# Side-chain substitutions in a minibinder against phosphoethanolamine N-methyltransferase

The starting design was a 63-residue minibinder that laid its first strand alongside a strand of the target, a eukaryotic phosphoethanolamine N-methyltransferase, and rested two helices on the neighbouring surface. No experiments stand behind the structures or outcomes described here; all are predictions.

Target sequence: MFQRIMSWLKPGGKLLITDYARSDSEPTPAFAAYIAQRGYDLRPIKAYGRLLEEAGFVDVVAEDRTEQFIDCLDSELSRVEADKAAFVERFGEPGYSAVVDGWNDKLARARAGEQRWGLFVATKPLQ

Starting binder: MFLLLYNDKPSKSSPEAFAKEPLSLSMIRLVKKLAKKYFPDADPKELDKIFKQALKQYKKAFF

This is the structural model for those sequences.
Amino acid sequence: MFQRIMSWLKPGGKLLITDYARSDSEPTPAFAAYIAQRGYDLRPIKAYGRLLEEAGFVDVVAEDRTEQFIDCLDSELSRVEADKAAFVERFGEPGYSAVVDGWNDKLARARAGEQRWGLFVATKPLQ
Amino acid sequence: MFLLLYNDKPSKSSPEAFAKEPLSLSMIRLVKKLAKKYFPDADPKELDKIFKQALKQYKKAFF
Repeated sequence: MFQRIMSWLKPGGKLLITDYARSDSEPTPAFAAYIAQRGYDLRPIKAYGRLLEEAGFVDVVAEDRTEQFIDCLDSELSRVEADKAAFVERFGEPGYSAVVDGWNDKLARARAGEQRWGLFVATKPLQ
Repeated sequence: MFLLLYNDKPSKSSPEAFAKEPLSLSMIRLVKKLAKKYFPDADPKELDKIFKQALKQYKKAFF
């Protein structure tokens, strides 16, 4: 993946990525089952940053922004719940329940600290 | 995953973006702030264009 992204950049070009990540701790059995079910390849924030460095990027920023992610998801959840009738009219009751239940589960994992959200910035070397 | 690429060209900054899934409205606002912070030399009109496209994808997915 990162070698492909490197080919899309000119020397001195920059990337910004936001992505799911995980804590440094071994996943609990429940979280491991969730990761397997979704087909995710989650890694700790620092390990993600190291992969960018190993691919040849410089000036690598790797930051845990999970608190900002939680705030964003809380805002979206509140908006959808406040306008439930409009959402149900367009997408049905099962569609509403799937979105709300899924976002609540994601909030629970993020608040528990196992599911993270990362910001990554890096630069292609001038050489 | 959301990916933003910025190739620094002196007269025309043309960042490109790729998203695996539509960004939510709150995420569009957050990621736009982050992009402006880390790419201060990027053309604001091109950044606004990218995030207007992300908003269209969100509306298409939910409205």

Binder Phe2, Leu4 and Tyr6 formed backbone hydrogen bonds with target Thr18, Leu16 and Lys14, while the intervening leucines met hydrophobic side chains. The binder's first helix covered target Cys72, Trp117 and Leu119, and its C-terminal end reached target Phe87, Arg90 and Phe91. Each step modified the current lead, meaning the best design so far, and was compared with it.

## Step 1: Arg3 and Met25

With arginine in place of Leu3 and methionine in place of Leu25, predicted binding remained comparable. On the strand, Arg3 kept leucine's contacts with target Ile5 and Ile17 and added Trp8 and Leu15, perhaps because its long aliphatic stem can stand in for leucine. Helix position 25 only grazed target Glu76 either way. The starting design remained the current lead.

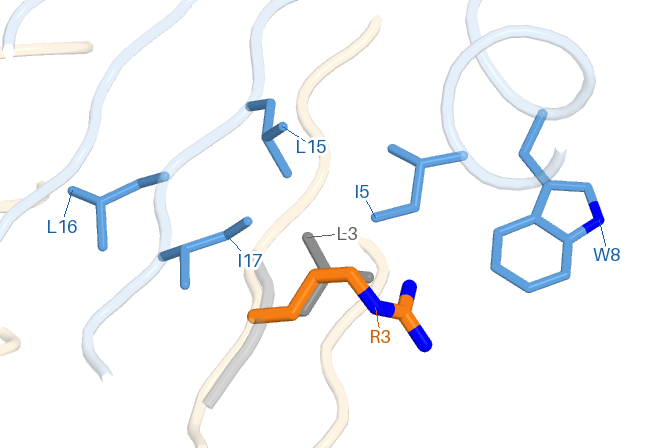
Arginine (orange) in place of Leu3 (gray), with target residues including Ile5, Trp8 and Ile17 in blue. Each close-up shows one of several predicted models, with close polar atoms joined by dashes; the text follows the consensus of the predictions, so the two can differ.

## Step 2: His2 and Gln63

Our calculations indicated that histidine in place of Phe2 and glutamine in place of Phe63 strongly disfavored complex formation. His2 lost the backbone pairing with target Thr18, and Gln63 lost the terminal hydrogen bond to target Arg90. Both ends of the binder loosened, so neither substitution could be blamed alone, and both were dropped.

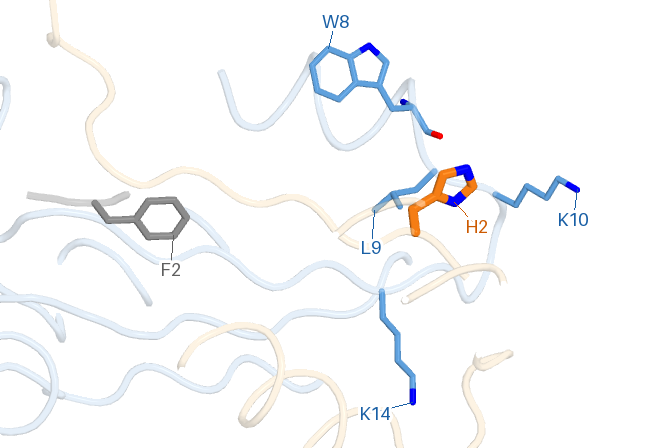
Histidine in place of Phe2, with the old binder overlaid on the new pose and target Trp8, Leu9, Lys10 and Lys14.

## Step 3: Asp2 and Glu37

Introduced together, aspartate in place of Phe2 and glutamate in place of Lys37 compromised the predicted affinity. In the first helix, Glu37 turned a like-charge encounter with target Arg65 into a salt bridge. However, the pose shifted: Asp2 paired with target Lys14 instead of Thr18, and binder Met1 lost its contacts. The altered strand register may have outweighed the salt bridge, and the pair was discarded.

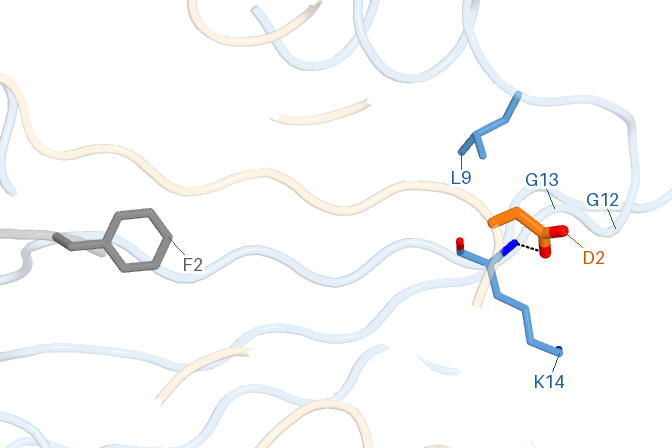
Aspartate in place of Phe2, with the old binder overlaid on the new pose near target Gly13 and Lys14.

## Step 4: Arg38 and Tyr62

The modelled interface with arginine in place of Tyr38 and tyrosine in place of Phe62 was plausibly less stable. Tyr38 had covered target Val61, Leu119 and Val121. Arginine kept only Val121 of these and formed a salt bridge with target Glu63, but approached the positive Arg65. In the binder's second helix, Tyr62 left target Phe87 and only brushed Phe91. Lost hydrophobic contact may explain the result, and neither substitution was kept.

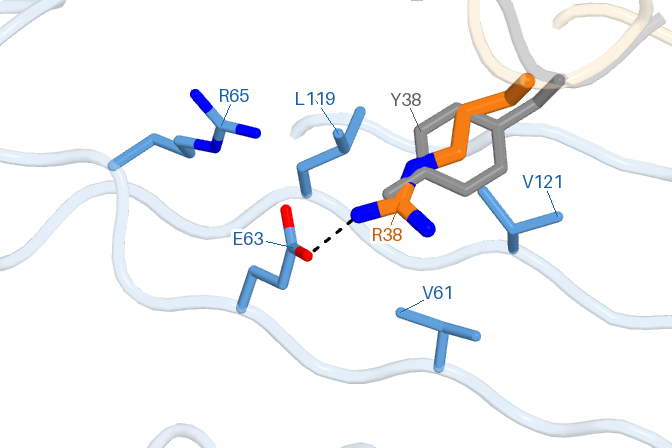
Arginine in place of Tyr38, among target Val61, Glu63, Arg65, Leu119 and Val121.

## Step 5: Leu7

Predicted binding deteriorated with leucine in place of Asn7. Just beyond the binder's strand, asparagine had hydrogen-bonded to the backbone of target Trp8 and Lys10. Leucine, with no polar group to offer, lay against target Trp8, Leu9 and Leu15, and the strand pairing slipped. The amide probably helped hold the strand in register, and Asn7 stayed.

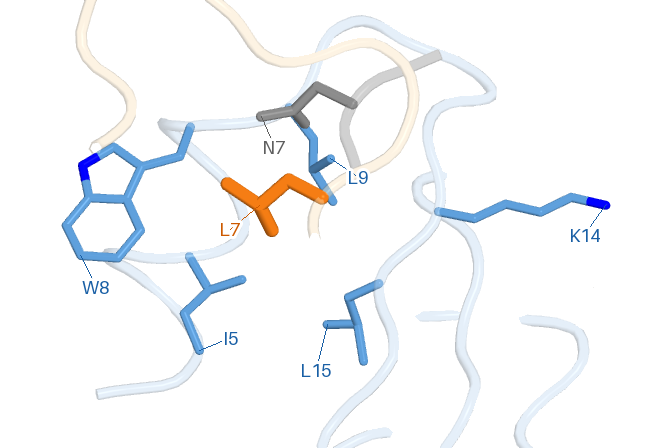
Leucine in place of Asn7, with the old binder overlaid on the new pose near target Trp8, Leu9 and Leu15.

## Step 6: Gln27 and Trp34

Our calculations indicated that glutamine in place of Met27 and tryptophan in place of Leu34 favored complex formation. Both sat in the first helix. Leu34 had reached only target Leu119, whereas the broad indole also met Thr18, Arg65 and Trp117. Gln27 retained target Cys72 and Trp117 but lost Phe69. Tryptophan's wider coverage is a likely explanation, although it was never tested alone. Both substitutions entered the current lead.

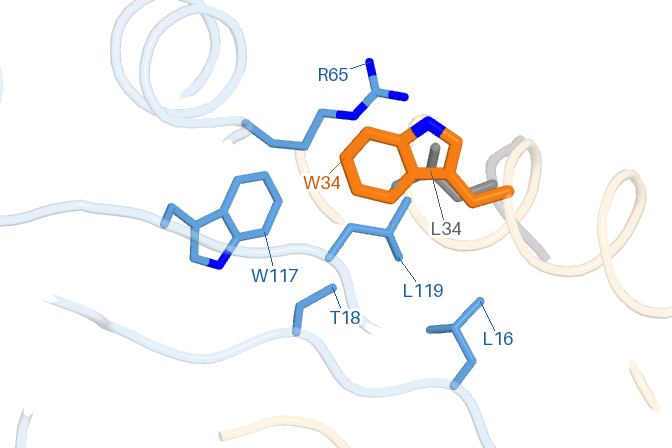
Tryptophan in place of Leu34, beside target Thr18, Arg65, Trp117 and Leu119.

## Step 7: Val27 and Glu63

Valine in place of Gln27 and glutamate in place of Phe63 gave a severely compromised predicted affinity. Valine, short and less suited to a helix, kept target Trp117 but lost Cys72. Glu63 gave up the hydrogen bond to target Arg90 and found no lasting partner despite its complementary charge. The pose also shifted, and the pair was rejected.

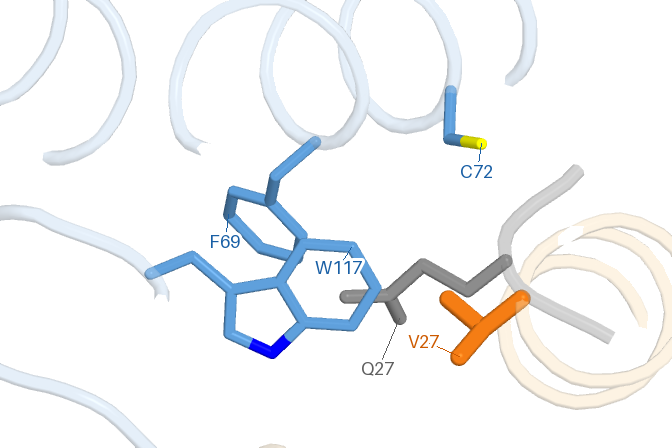
Valine in place of Gln27, with target Phe69, Cys72 and Trp117.

## Step 8: Leu15

With leucine in place of Pro15, the modelled interface was plausibly more stable. Neither residue, in the binder's second strand, made lasting contact with the target, so contacts do not explain the gain. Proline lacks a backbone amide hydrogen, and replacing it may have steadied the binder's own fold. Leucine was carried forward.

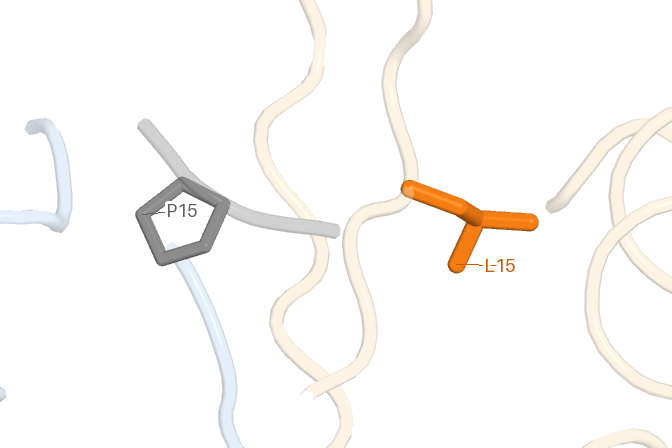
Leucine in place of Pro15, with the old binder overlaid on the new pose and no target residue close enough to draw.

## Step 9: Pro63

Predicted binding remained comparable with proline in place of Phe63. The terminal backbone hydrogen bond to target Arg90 disappeared, but the proline ring rested against Arg90 and Phe91, which may have compensated. The current lead kept phenylalanine.

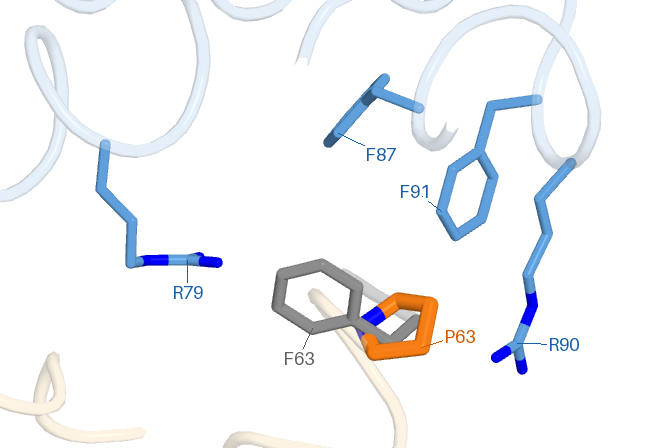
Proline in place of Phe63, with target Arg79, Phe87, Arg90 and Phe91.

## Step 10: Gln7 and Leu24

In our calculations, glutamine in place of Asn7 and leucine in place of Ser24 favored complex formation. Gln7 preserved the amide's hydrogen bonds to the backbone of target Trp8 and Lys10. In the loop before the first helix, Ser24 had touched only target Glu76, while leucine also reached Leu73 and Trp103. Elsewhere, Gln27 regained target Phe69, and the Phe62 backbone bonded to target Arg79. Added hydrophobic contact plausibly helped, though the substitutions were not separated. Both joined the current lead.

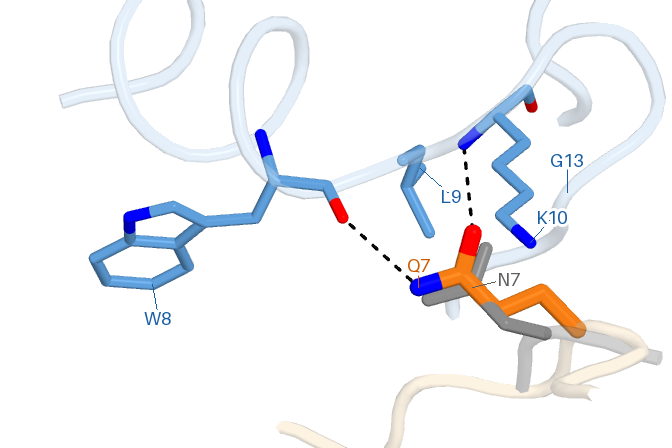
Glutamine in place of Asn7, beside target Trp8, Leu9 and Lys10.

## Step 11: Trp6 and Phe25

Introduced into the binder, tryptophan in place of Tyr6 and phenylalanine in place of Leu25 conserved the predicted affinity. Trp6 kept the backbone pairing with target Lys14 and also leaned against that residue. Phe25, like leucine, scarcely reached target Glu76, so its ring had little to engage. Neither was adopted.

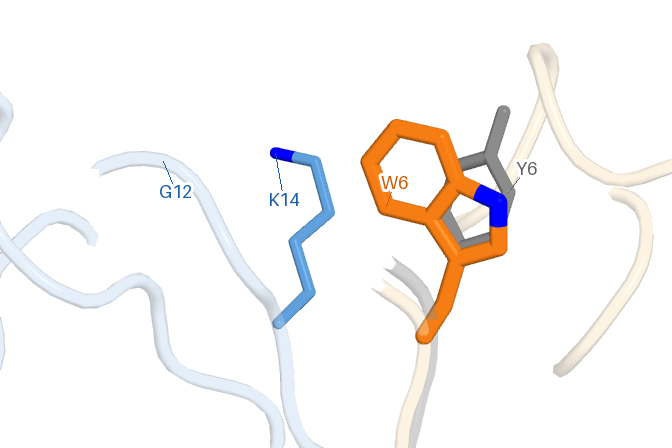
Tryptophan in place of Tyr6, near target Gly12 and Lys14.

## Step 12: Ile2

The modelled interface with isoleucine in place of Phe2 was plausibly less stable. Isoleucine usually suits strands, and it kept the backbone bond to target Thr18 while adding contact with that residue. However, binder Met1 lost target Met1, and binder Val31 lost target Trp117. These small changes do not clearly explain the decline. Phe2 stayed.

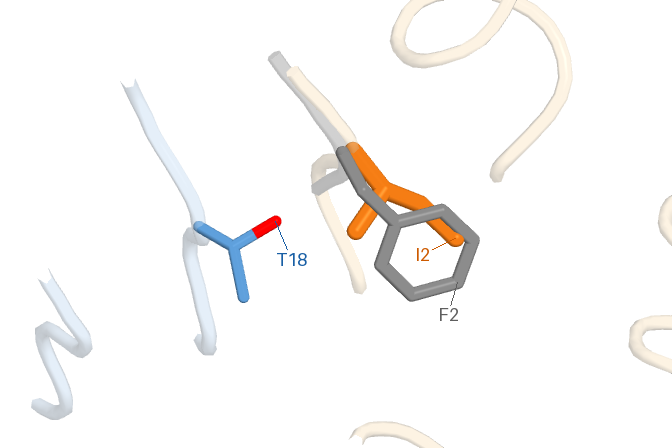
Isoleucine in place of Phe2, beside target Thr18.

## Step 13: Trp6 and Asn8

With tryptophan in place of Tyr6 and asparagine in place of Asp8, predicted binding remained comparable. Trp6 again added contact with target Lys14 while preserving the pairing. Loop position 8 only skimmed target Lys10 with or without its negative charge, suggesting little useful attraction there. The current lead was unchanged.

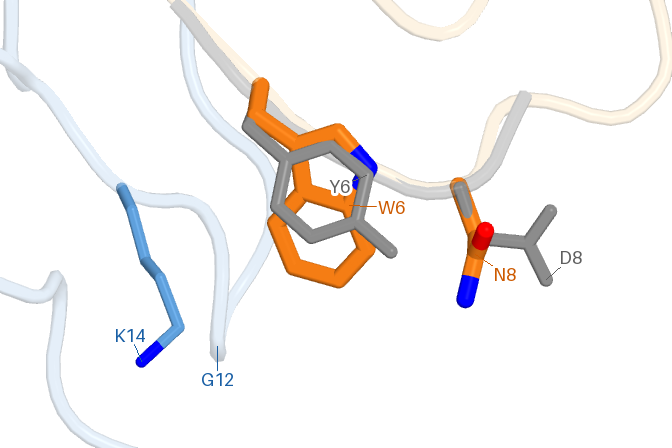
Tryptophan in place of Tyr6 and asparagine in place of Asp8, with target Gly12 and Lys14.

## Step 14: Tyr27 and Gln31

Our calculations indicated that tyrosine in place of Gln27 and glutamine in place of Val31 strongly disfavored complex formation. Tyr27 met the same target residues as before: Phe69, Cys72 and Trp117. One helical turn along, Gln31 traded valine's contact with target Trp117 for a hydrogen bond to Thr18, and binder Phe62 lost target Val99. Crowding or burial of a polar group may have contributed, but the contacts do not account for so large a loss. Both were dropped.

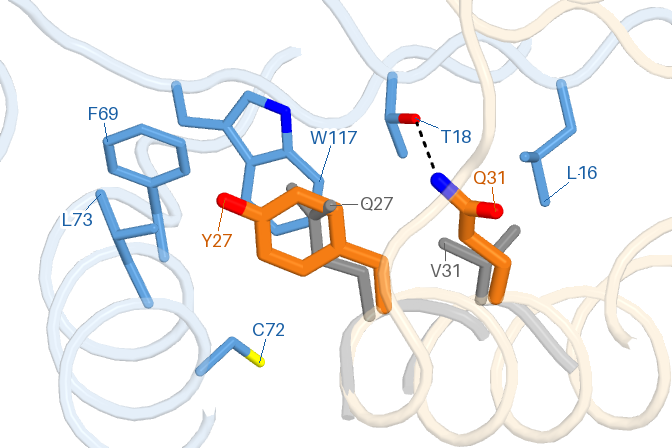
Tyrosine in place of Gln27 and glutamine in place of Val31, with target Thr18, Phe69, Cys72 and Trp117.

## Step 15: Leu1 and Tyr5

Leucine in place of Met1 and tyrosine in place of Leu5 compromised the predicted affinity. Leu1 kept target Asp19 but lost target Met1 and Ile17. Tyr5 retained target Trp8, Leu9 and Leu15, yet nearby Gln7 lost its hydrogen bonds to the target backbone. Shorter reach at position 1 or extra bulk at position 5 could have been responsible, and neither was kept.

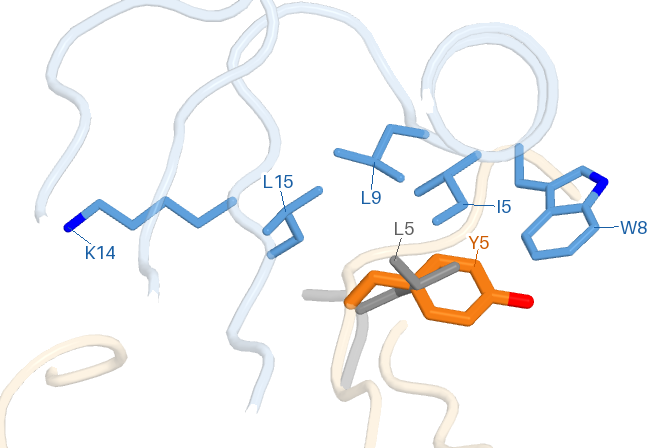
Tyrosine in place of Leu5, among target Trp8, Leu9 and Leu15.

## Step 16: Asn8 and Tyr39

With asparagine in place of Asp8 and tyrosine in place of Phe39, the modelled interface was plausibly as stable as before. Position 8 stayed peripheral. In the loop after the first helix, Tyr39 kept target Lys14 and Leu16, exchanging contact with target Leu15 for a hydrogen bond to the Leu16 backbone. The trade appeared even, and the current lead stood.

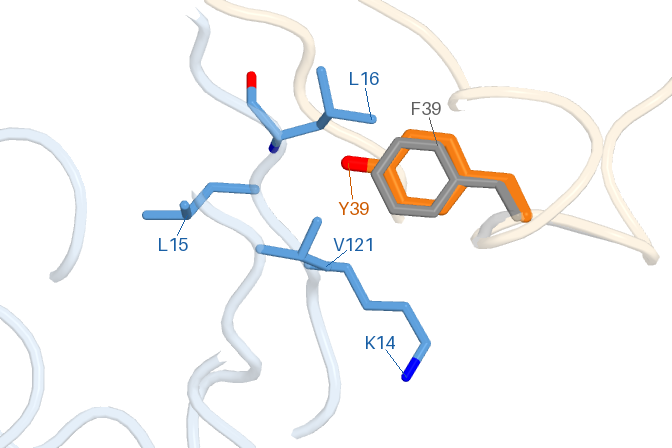
Tyrosine in place of Phe39, beside target Lys14, Leu15, Leu16 and Val121.

## Step 17: Pro63

Predicted binding remained comparable when proline in place of Phe63 was tried on the updated lead. Proline touched target Phe91 instead of Arg79 and Arg90, and binder Phe62 lost its backbone bond to target Arg79. Those terminal hydrogen bonds therefore seemed dispensable, but Phe63 was retained.

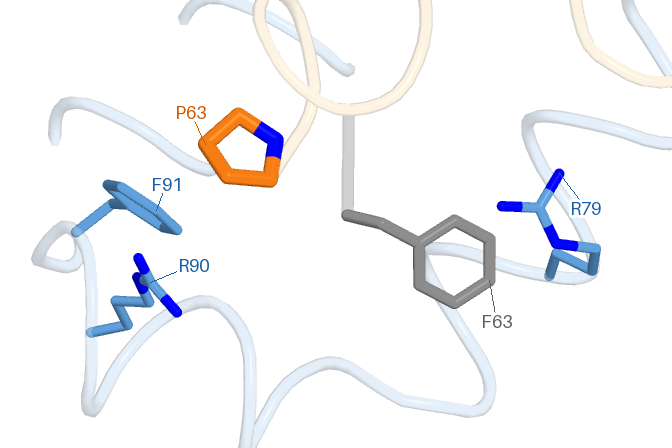
Proline in place of Phe63, near target Arg79, Arg90 and Phe91.

## Step 18: Trp6

Our calculations indicated that tryptophan in place of Tyr6, on its own, was neutral toward complex formation. The backbone bond to target Lys14 persisted, and the added contact with that residue brought no evident benefit. This position probably contributed mainly through its backbone, and Tyr6 stayed.

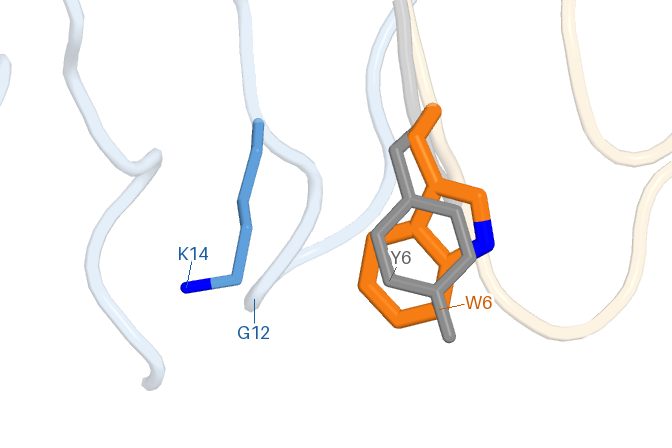
Tryptophan in place of Tyr6, with target Gly12 and Lys14.

## Step 19: Gln5 and Val62

Introduced together, glutamine in place of Leu5 and valine in place of Phe62 compromised the predicted affinity. Polar Gln5 touched target Ile5 and Trp8 but left Leu9 and Leu15, while binder Gln7 lost its bond to target Trp8. The smaller Val62 kept target Trp103 and gained Phe87 but lost Val99 and the bond to Arg79. Poorer hydrophobic fit at either site could explain the result, and both were discarded.

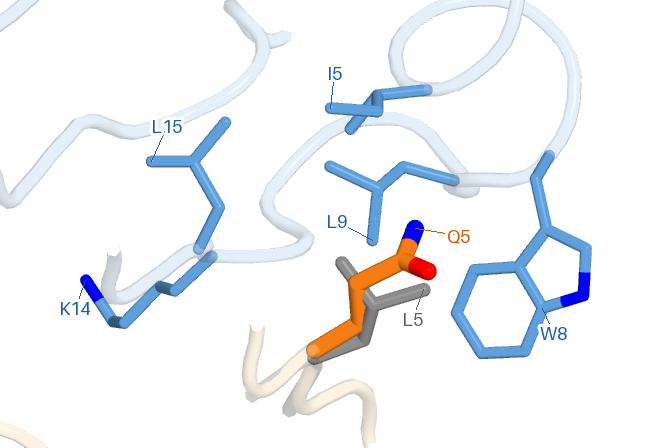
Glutamine in place of Leu5, among target Ile5, Trp8, Leu9 and Leu15.

## The final design

The best design was the lead from step 10, predicted to bind far better than the start. It carried Gln7, Leu15, Leu24, Gln27 and Trp34.

Final binder: MFLLLYQDKPSKSSLEAFAKEPLLLSQIRLVKKWAKKYFPDADPKELDKIFKQALKQYKKAFF

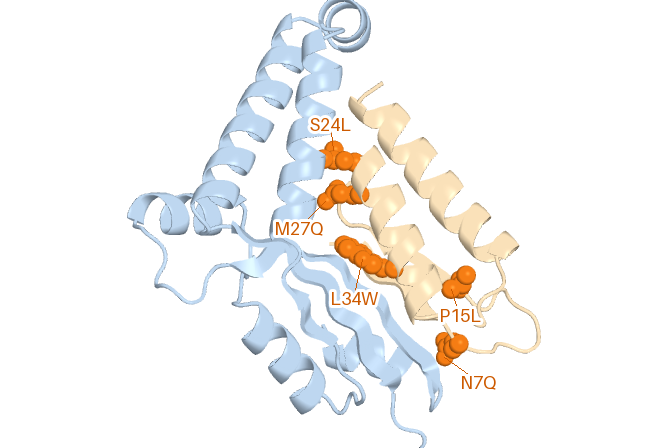
The final complex, with the target pale blue, the binder pale orange and side chains that differ from the start as orange spheres.

## What this target wants from a binder

The predictions favor a strand held in register with target Lys14 to Thr18 through the backbones of binder positions 2, 4 and 6. Phenylalanine fared best at position 2, and designs keeping Met1 and Leu5 fared better than those replacing them. Position 7 favored an amide able to bond to the target backbone. Away from the interface, leucine was preferred to proline at binder position 15.

Across the helical surface, the predictions favor broad hydrophobic coverage: Leu24 against target Leu73 and Trp103, Trp34 over target Trp117 and Leu119, and aromatic rings at 38, 39 and 62, with moderately sized Gln27 and Val31 near target Trp117. Most of this evidence came from paired substitutions. Binder positions 3, 6, 8 and 25 tolerated the changes tried, as position 63 did proline.

The predictions argue against disturbing the strand register or removing the amide at position 7. Less certainly, they argue against valine or tyrosine at 27 and polar replacements at 5, 31 and 63. New salt bridges did not rescue designs that lost strand pairing or hydrophobic contact along the way.